A phenylalanine on a helix of acyl carrier protein from Acidobacteriota sits at the heart of the site for this 90-residue minibinder. Every structure and binding outcome described here is computed rather than measured.

The target sequence: MTAEAVLAGIAEVAREHLDWQGPIRREMLLVEDLELDSLRLFTLAAELENHFRIHLYEDEEGELSTVGDLVDLIRSKLGRA

The starting binder: SAMLEMLKFLRKAASKSPDSREEADELVDELTRKYINGEMSAKEIMEKLKSFVKNNPDFREALRKMLEDEEETKHLSKLTKRALRGLANA

Folding the sequences together gives this model.
């Protein structure tokens, strides 16, 4: 699945489940730019698991700071399936 | 899933909640079933959990105490631990 397709999926989930109507770009910071506290970030992750049919709760992955980091993590999980 | 990991942890907190044990068990069972069946979103579940923690201080305290215990938390993802800490402070 391409990075562009994954980004589009993130945008769809953020719009529907977080009421985020703004832009979604790889360089955006998850906390600062998307205004995600720990609970909203968890909500996003849970809905992304359902959207892509993957597991995001494993702790061995790298730090997630940007939307791009999230895209890369999702692509990694999709590739392992 | 991340949500099922969280709900499993909260069921254990319910067992340690002397005044709200039965109500907490019933809530966690309902939320788990509805999540698995697609009847409730993660957003809706988080709102119900936030409300329950706010209204049930014995459950909040049981949750906080479990979160301070390394043996209870060592297998949880960072994502889930941060969310549970956020919930305990809701």
């Amino acid at each position: 699945m391409t990075a562009e397709a994954v980004l589009a999926g993130i945008a769809e989930v953020a719009r529907e489940h977080l009421d985020w109507q703004g832009p979604i770009r790889r360089e955006m910071l998850l906390v600062e730019d998307l205004e995600l506290d720990s609970l909203r970030l968890f909500t996003l992750a849970a809905e992304l698991e359902n959207h892509f049919r993957i597991h995001l709760y494993e702790d061995e992955e790298g730090e997630l700071s940007t939307v791009g980091d999230l895209v890369d993590l999702i692509r990694s999980k999709l590739g392992r399936a | 899933s991340a949500m099922l990991e969280m709900l499993k942890f909260l069921r254990k907190a319910a067992s340690k909640s002397p005044d709200s044990r039965e109500e907490a068990d019933e809530l966690v069972d309902e939320l788990t079933r509805k999540y698995i069946n697609g009847e409730m979103s993660a957003k809706e579940i988080m709102e119900k959990l936030k409300s329950f923690v706010k209204n049930n201080p014995d459950f909040r305290e049981a949750l906080r105490k479990m979160l301070e215990d390394e043996e209870e938390t060592k297998h949880l993802s960072k994502l889930t631990k941060r969310a549970l800490r956020g919930l305990a402070n809701a």

That phenylalanine is the target's Phe42, and the binder surrounds it with Ala2, Met3 and Met6 from helix 1, Met46 from helix 3, and Leu79 and Ala83 from helix 6. Each trial makes one or more replacements in the parent sequence, meaning the best design so far, and is compared with it.

Trial 1 is R64K, and predicted binding stays about level. Position 64 lies in the binder's helix 4, where neither arginine nor lysine keeps up any contact with the target. Exchanging positive side chains away from the interface seems to matter little, and the starting design remains the parent sequence.

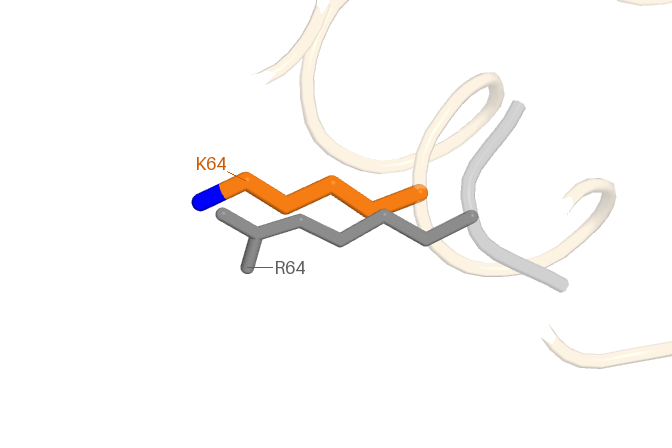
R64K, with the old side chain gray and the new one orange; target residues, blue in close-ups, are too distant to appear here. Dashes in these pictures mark polar contacts in a single prediction; some don't hold up in repeat predictions, and the text doesn't count them.

In trial 2, A2D makes for a worse predicted binder. Ala2 rests against the target's Phe42 and forms a backbone hydrogen bond with its Glu49. Aspartate keeps Phe42 and reaches target Tyr57, but that bond disappears, as does the one from binder Tyr35 to target Asn50. A negative charge so near Glu49 may be unwelcome.

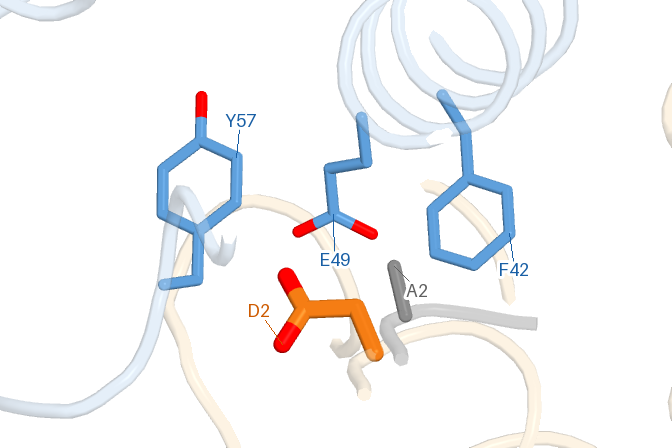
A2D beside the target's Phe42, Glu49 and Tyr57.

The short version for trial 3, A42Y with T80I: likely far worse binding. The binder's Ala42, in helix 3, nestles against target Glu47 with a backbone hydrogen bond, while tyrosine meets target Phe42 and Ala46 instead. Binder position 80 only grazes the target either way. Elsewhere, binder Ala2 and Tyr35 lose their hydrogen bonds, and Leu79 trades target Phe42 for Tyr57. The bulky ring may be shifting the whole binder, though the two replacements aren't tested separately.

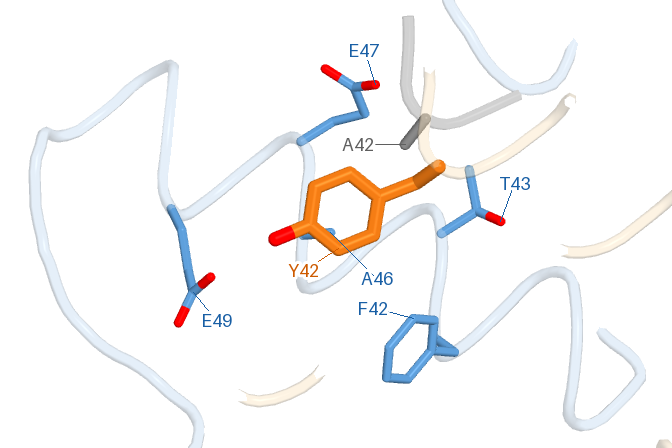
A42Y among the target's Phe42, Thr43, Ala46, Glu47 and Glu49.

The trial 4 variant, with A2S, Y35A, S41K and L79I, shows better predicted binding. The binder's Ser2 keeps alanine's contacts and adds a hydrogen bond to target Glu49, and Lys41, in a binder loop, settles against target His17, which serine only brushed. Meanwhile Ala35 gives up the bond to target Asn50, and Ile79 holds target Leu41 and Phe42 but lets go of Ala45. No single replacement can claim the net gain, and all four enter the parent sequence.

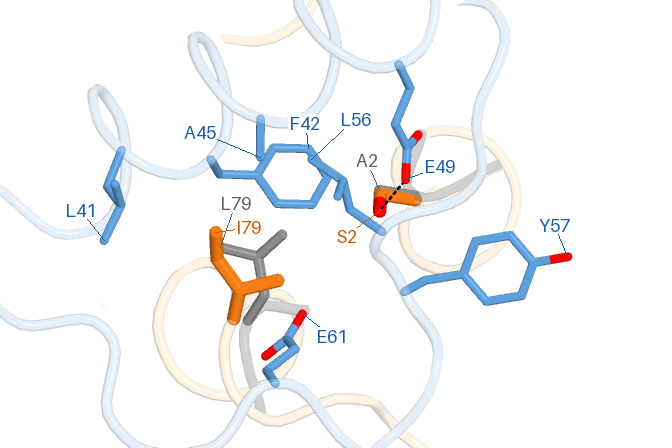
A2S and L79I, with target residues including Leu41, Phe42, Ala45 and Glu49.

Given K41T, E71G, T73V and S77P in trial 5, computed binding holds roughly steady. Threonine takes over lysine's contact with target His17, and proline, in another binder loop, lies against target Tyr57 as serine did. Positions 71 and 73, in binder helix 5, have no lasting target contact before or after. The parent sequence stays as it is.

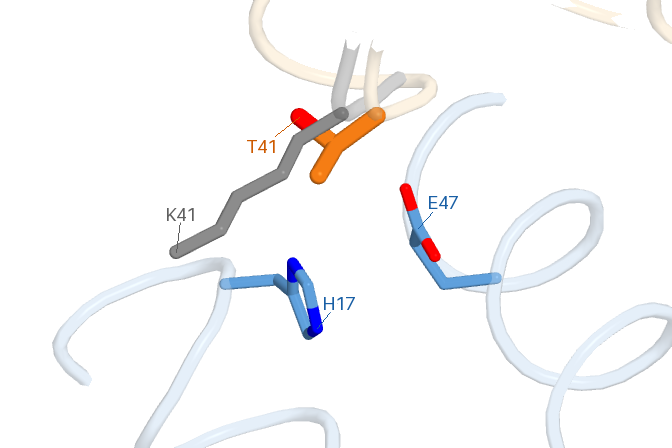
K41T near the target's His17 and Glu47.

Trial 6 pairs K78N with I79E and makes for a far worse predicted binder. In the parent sequence, helix 6 sets Ile79 against the target's Leu41 and Phe42, while Lys78 merely skims target Glu61 and Gly62. The variant can't be placed reliably on the target, so there are no new contacts to read. Forcing a charged glutamate into a hydrophobic patch is the likelier cause, although K78N may contribute.

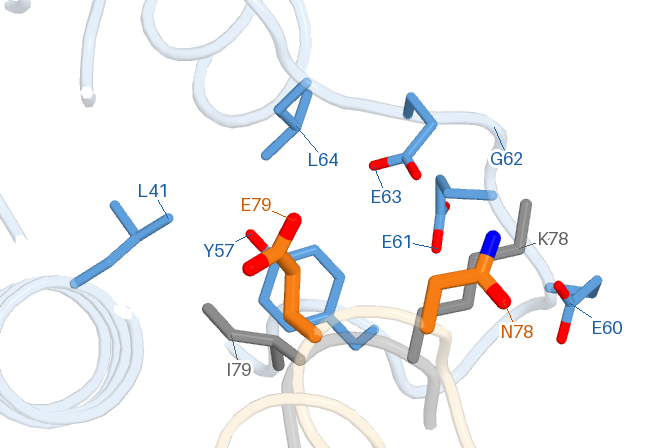
I79E and K78N, with target residues including Leu41, Glu61, Gly62 and Leu64.

The short version for S2I, trial 7: likely better binding. Isoleucine gives up serine's extra hydrogen bond to target Glu49 but keeps the backbone one, and its reach extends beyond Phe42 to the target's Ala45, Ala46, Glu49 and Leu56. As a lone replacement it earns the credit, and it suggests that filling this largely hydrophobic hollow is worth more than a polar contact at its rim. Ile2 joins the parent sequence.

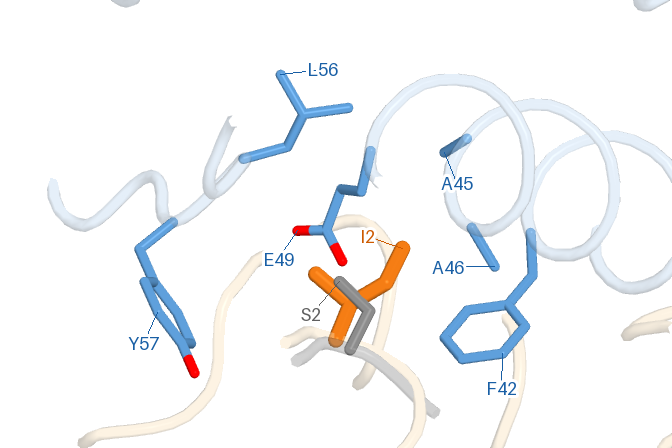
S2I among the target's Phe42, Ala45, Ala46, Glu49, Leu56 and Tyr57.

The variant in trial 8, carrying M6L, A13V, D19V and K48E, shows essentially unchanged predicted binding. Of these binder positions, only 6 is in steady touch with the target, and leucine meets Phe42 there as methionine did. One medium-sized hydrophobic side chain apparently stands in for another. None of the replacements is carried forward.

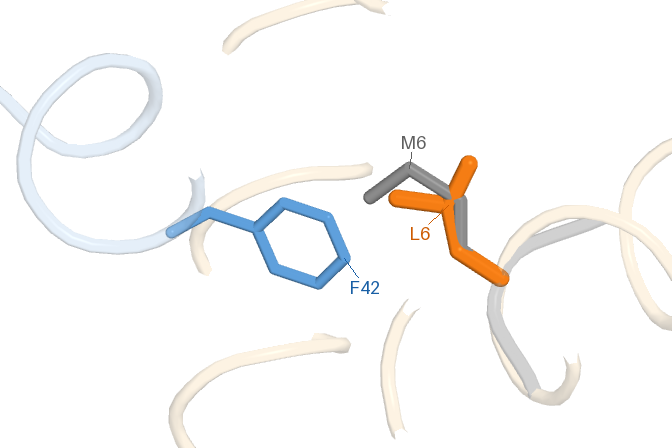
M6L next to the target's Phe42.

With I2N and K41H in trial 9, predicted binding drops sharply. Histidine preserves lysine's contact with target His17. Asparagine retains target Phe42 and Glu49, even adding a hydrogen bond to the latter, but loses Ala45, Ala46 and Leu56. That fits a preference for hydrophobic bulk at binder position 2, though K41H could share the blame.

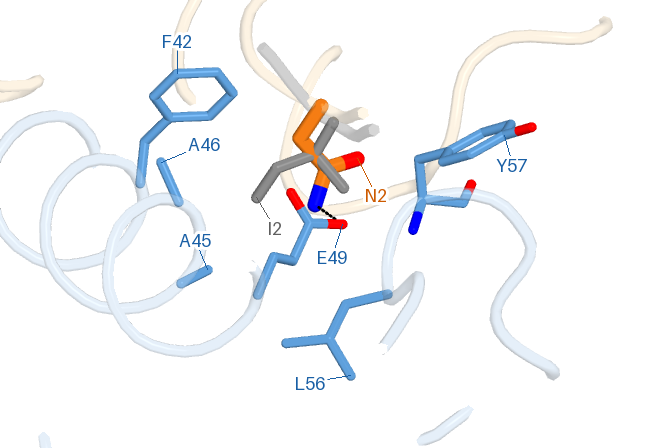
I2N with the target's Phe42, Ala45, Ala46, Glu49, Leu56 and Tyr57.

In trial 10, S1R and R82E make for a much worse binder in the prediction. Ser1, at the binder's tip, only brushes the target, whereas arginine leans on target His55 and gains a backbone hydrogen bond to Glu49. In binder helix 6, position 82 keeps its backbone bond to target Ser38. These contacts don't explain the loss. Turning a positive charge negative beside an acidic target is one possible cost.

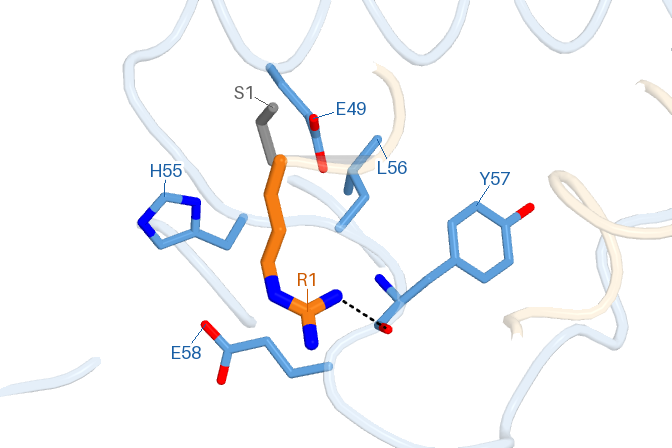
S1R near target residues including Glu49, His55 and Tyr57.

Trial 11 combines E5H, K41L, K43F and I79M, and the short version is likely worse binding. Phe43, in binder helix 3, spreads over the target's Val13, His17, Leu18, Thr43 and Glu47, where lysine made only glancing contact. Binder His5 picks up target Glu58, binder position 41 moves from target His17 to Glu47, and Met79 exchanges target Leu41 for Ala45. Other contacts shift too, so the culprit is unclear, but a broader footprint evidently doesn't guarantee a better design.

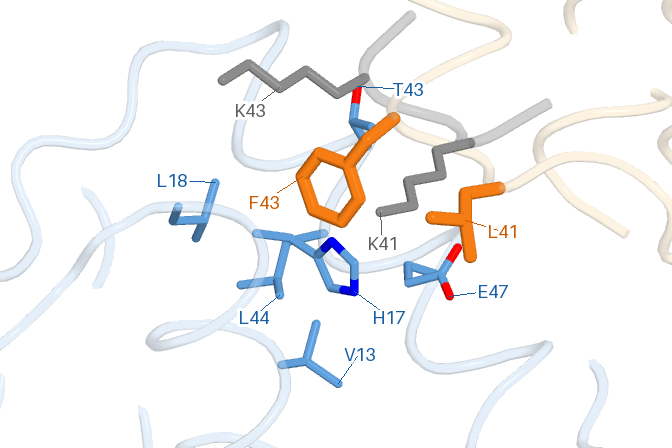
K43F and K41L, with target residues including Val13, His17, Leu18, Thr43 and Glu47.

The M3L and A42N variant of trial 12 shows poorer modelled binding. The binder's Leu3 hardly reaches target Phe42, which methionine sat against. Binder Asn42 hydrogen-bonds to target Glu47, but lacks alanine's backbone bond there and its contact with target Thr43. Binder Lys41 also comes away from target His17. Either looser cover over the phenylalanine or crowding at binder position 42 could account for the result.

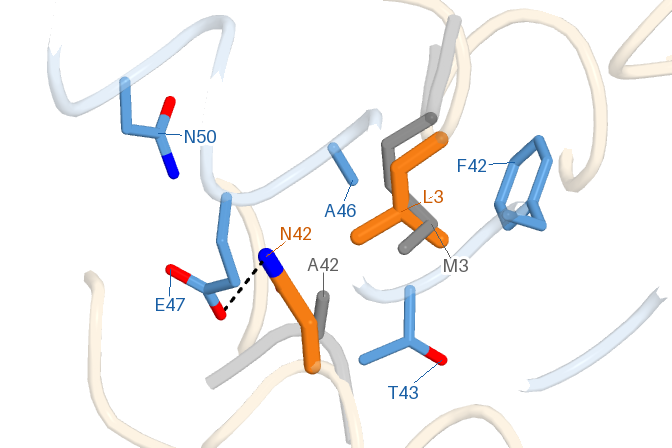
A42N and M3L beside the target's Phe42, Thr43, Ala46, Glu47 and Asn50.

Given S1Q alone in trial 13, binding is expected to drop. Like serine, glutamine just skirts the target's Glu49, His55 and Tyr57, and it also grazes Asn50. Elsewhere, binder Met46 gains a contact with target Leu39. Nothing in these contacts accounts for the decline, and Ser1 stays.

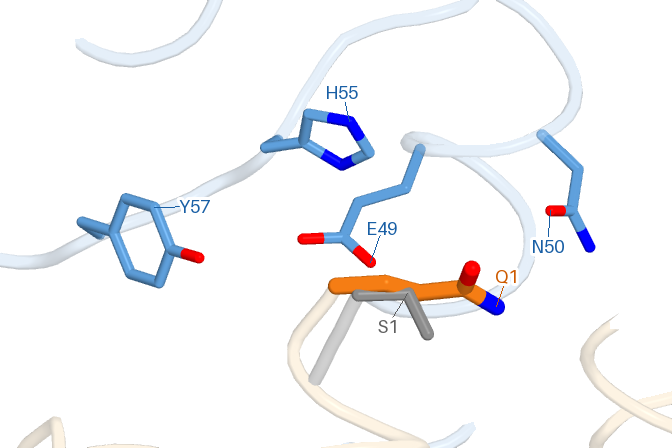
S1Q near the target's Glu49, Asn50, His55 and Tyr57.

Against the target, trial 14's S77Y and R82A make for a worse predicted binder. Tyrosine keeps the binder loop against target Tyr57 and adds Glu58, while Ala82 preserves the backbone hydrogen bond to target Ser38. Again the contacts offer no clear cause. Both variants that remove the binder's Arg82 fare worse, hinting that its charge helps, but each carries a second replacement.

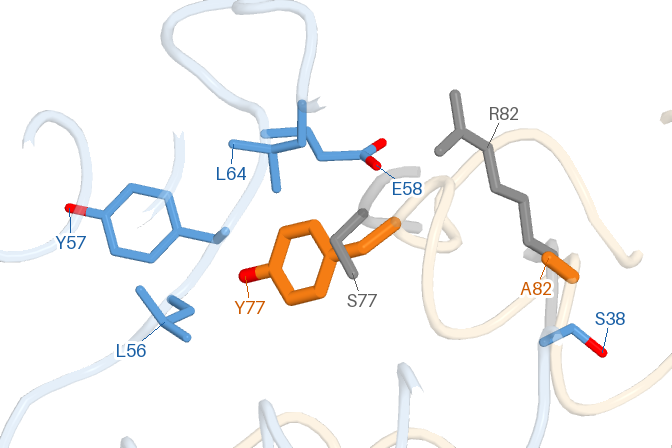
S77Y and R82A, with target residues including Ser38, Tyr57 and Glu58.

The short version for A35Y with I79L, trial 15: likely better binding. Both restore starting residues. Tyr35, in binder helix 2, regains its hydrogen bond to target Asn50. Leu79 touches the target's Leu41, Ala45 and Leu64, where isoleucine touched Leu41 and Phe42, perhaps because leucine branches farther from the backbone. Binder Lys41 also gains target Glu47, and binder Met46 gains target Leu39. The pair enters the parent sequence with shared credit, and suggests that trial 4 owed its gain to A2S, S41K or both.

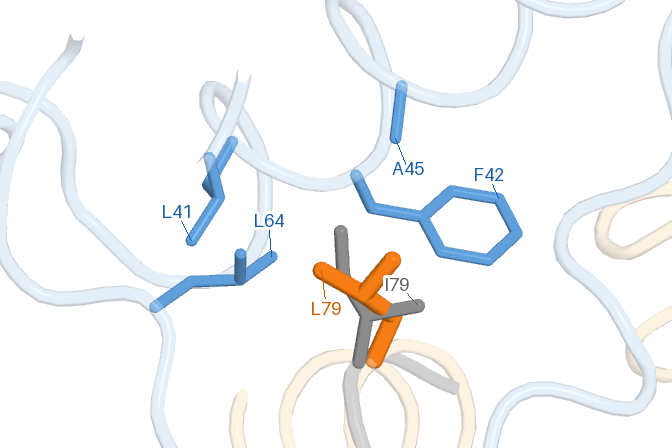
I79L among the target's Leu41, Phe42, Ala45 and Leu64.

The S1Y variant in trial 16 shows far poorer predicted binding. Where serine made only faint contact, tyrosine lies against target His55, hydrogen-bonds to it and forms a backbone bond with Glu49. Binder His75 even gains a backbone bond to target Tyr57. The added contacts leave the loss unexplained, but every larger residue tried at the binder's tip accompanies a decline, so bulk may be poorly tolerated there.

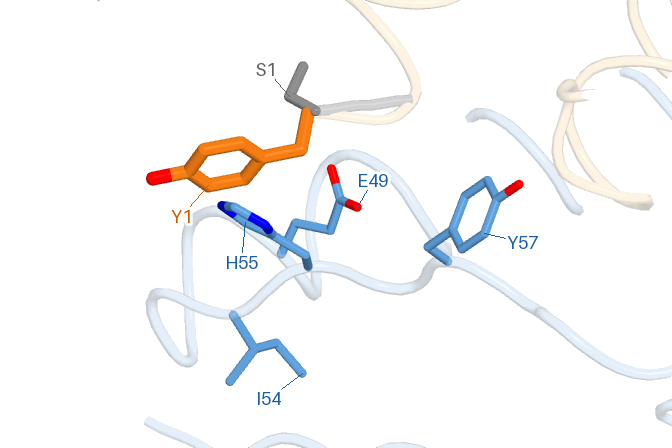
S1Y beside the target's Glu49, Ile54, His55 and Tyr57.

With I2A and E47D in trial 17, computed binding falls. The binder's position 47, in helix 3, has no persistent target contact in either form. Ala2 keeps target Phe42 and the backbone bond to Glu49, but is too short for Ala45, Ala46 and Leu56. Binder Leu79 also slips from target Leu64 to Phe42. Emptying the hollow that isoleucine filled is the probable cause, in keeping with trial 7.

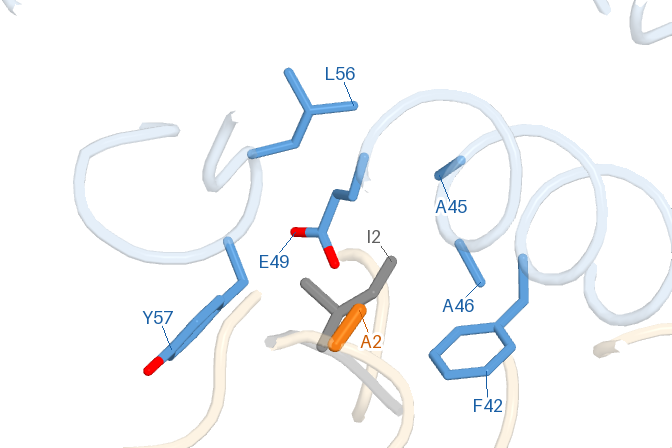
I2A with the target's Phe42, Ala45, Ala46, Glu49, Leu56 and Tyr57.

The best design overall comes from trial 15. It differs from the start only by A2I and S41K, yet it is predicted to bind far better, with a confidently modelled interface.

Its sequence: SIMLEMLKFLRKAASKSPDSREEADELVDELTRKYINGEMKAKEIMEKLKSFVKNNPDFREALRKMLEDEEETKHLSKLTKRALRGLANA

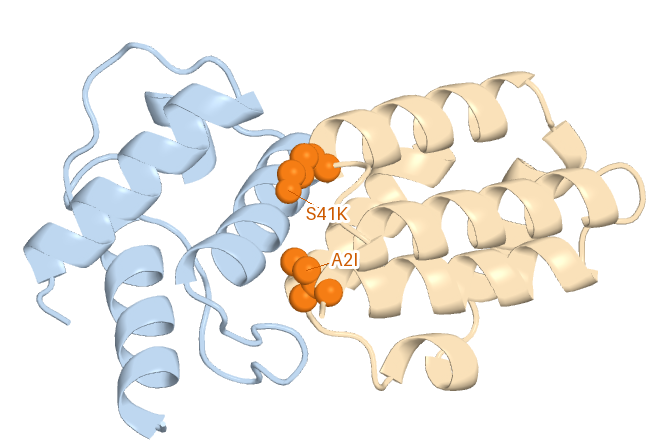
The whole final complex, with the target pale blue, the binder pale orange and the side chains from A2I and S41K as orange spheres.

What the predictions favor against this target is hydrophobic cover around its Phe42, supplied by the binder's Ile2, Met3, Met6, Met46 and Ala83. The clearest preference is at binder position 2, where isoleucine reaches target Ala45, Ala46 and Leu56 while keeping a backbone hydrogen bond to Glu49. Leucine appears acceptable at binder position 6, and it is the best-supported choice at 79, facing target Leu41, Ala45 and Leu64.

Around that core, the favored design has a small alanine at binder position 42 against target Thr43 and Glu47, Tyr35 hydrogen-bonding to target Asn50, and Lys41 alongside target His17 and Glu47. Binder Arg82 seems worth keeping near target Ser38. These preferences are less certain, since they come from combined replacements.

The predictions argue against acidic residues at binder positions 2 and 79, against exchanging Ile2 for something small or polar, and against enlarging the binder's Ser1 or Ala42, even when the larger side chain brings new contacts.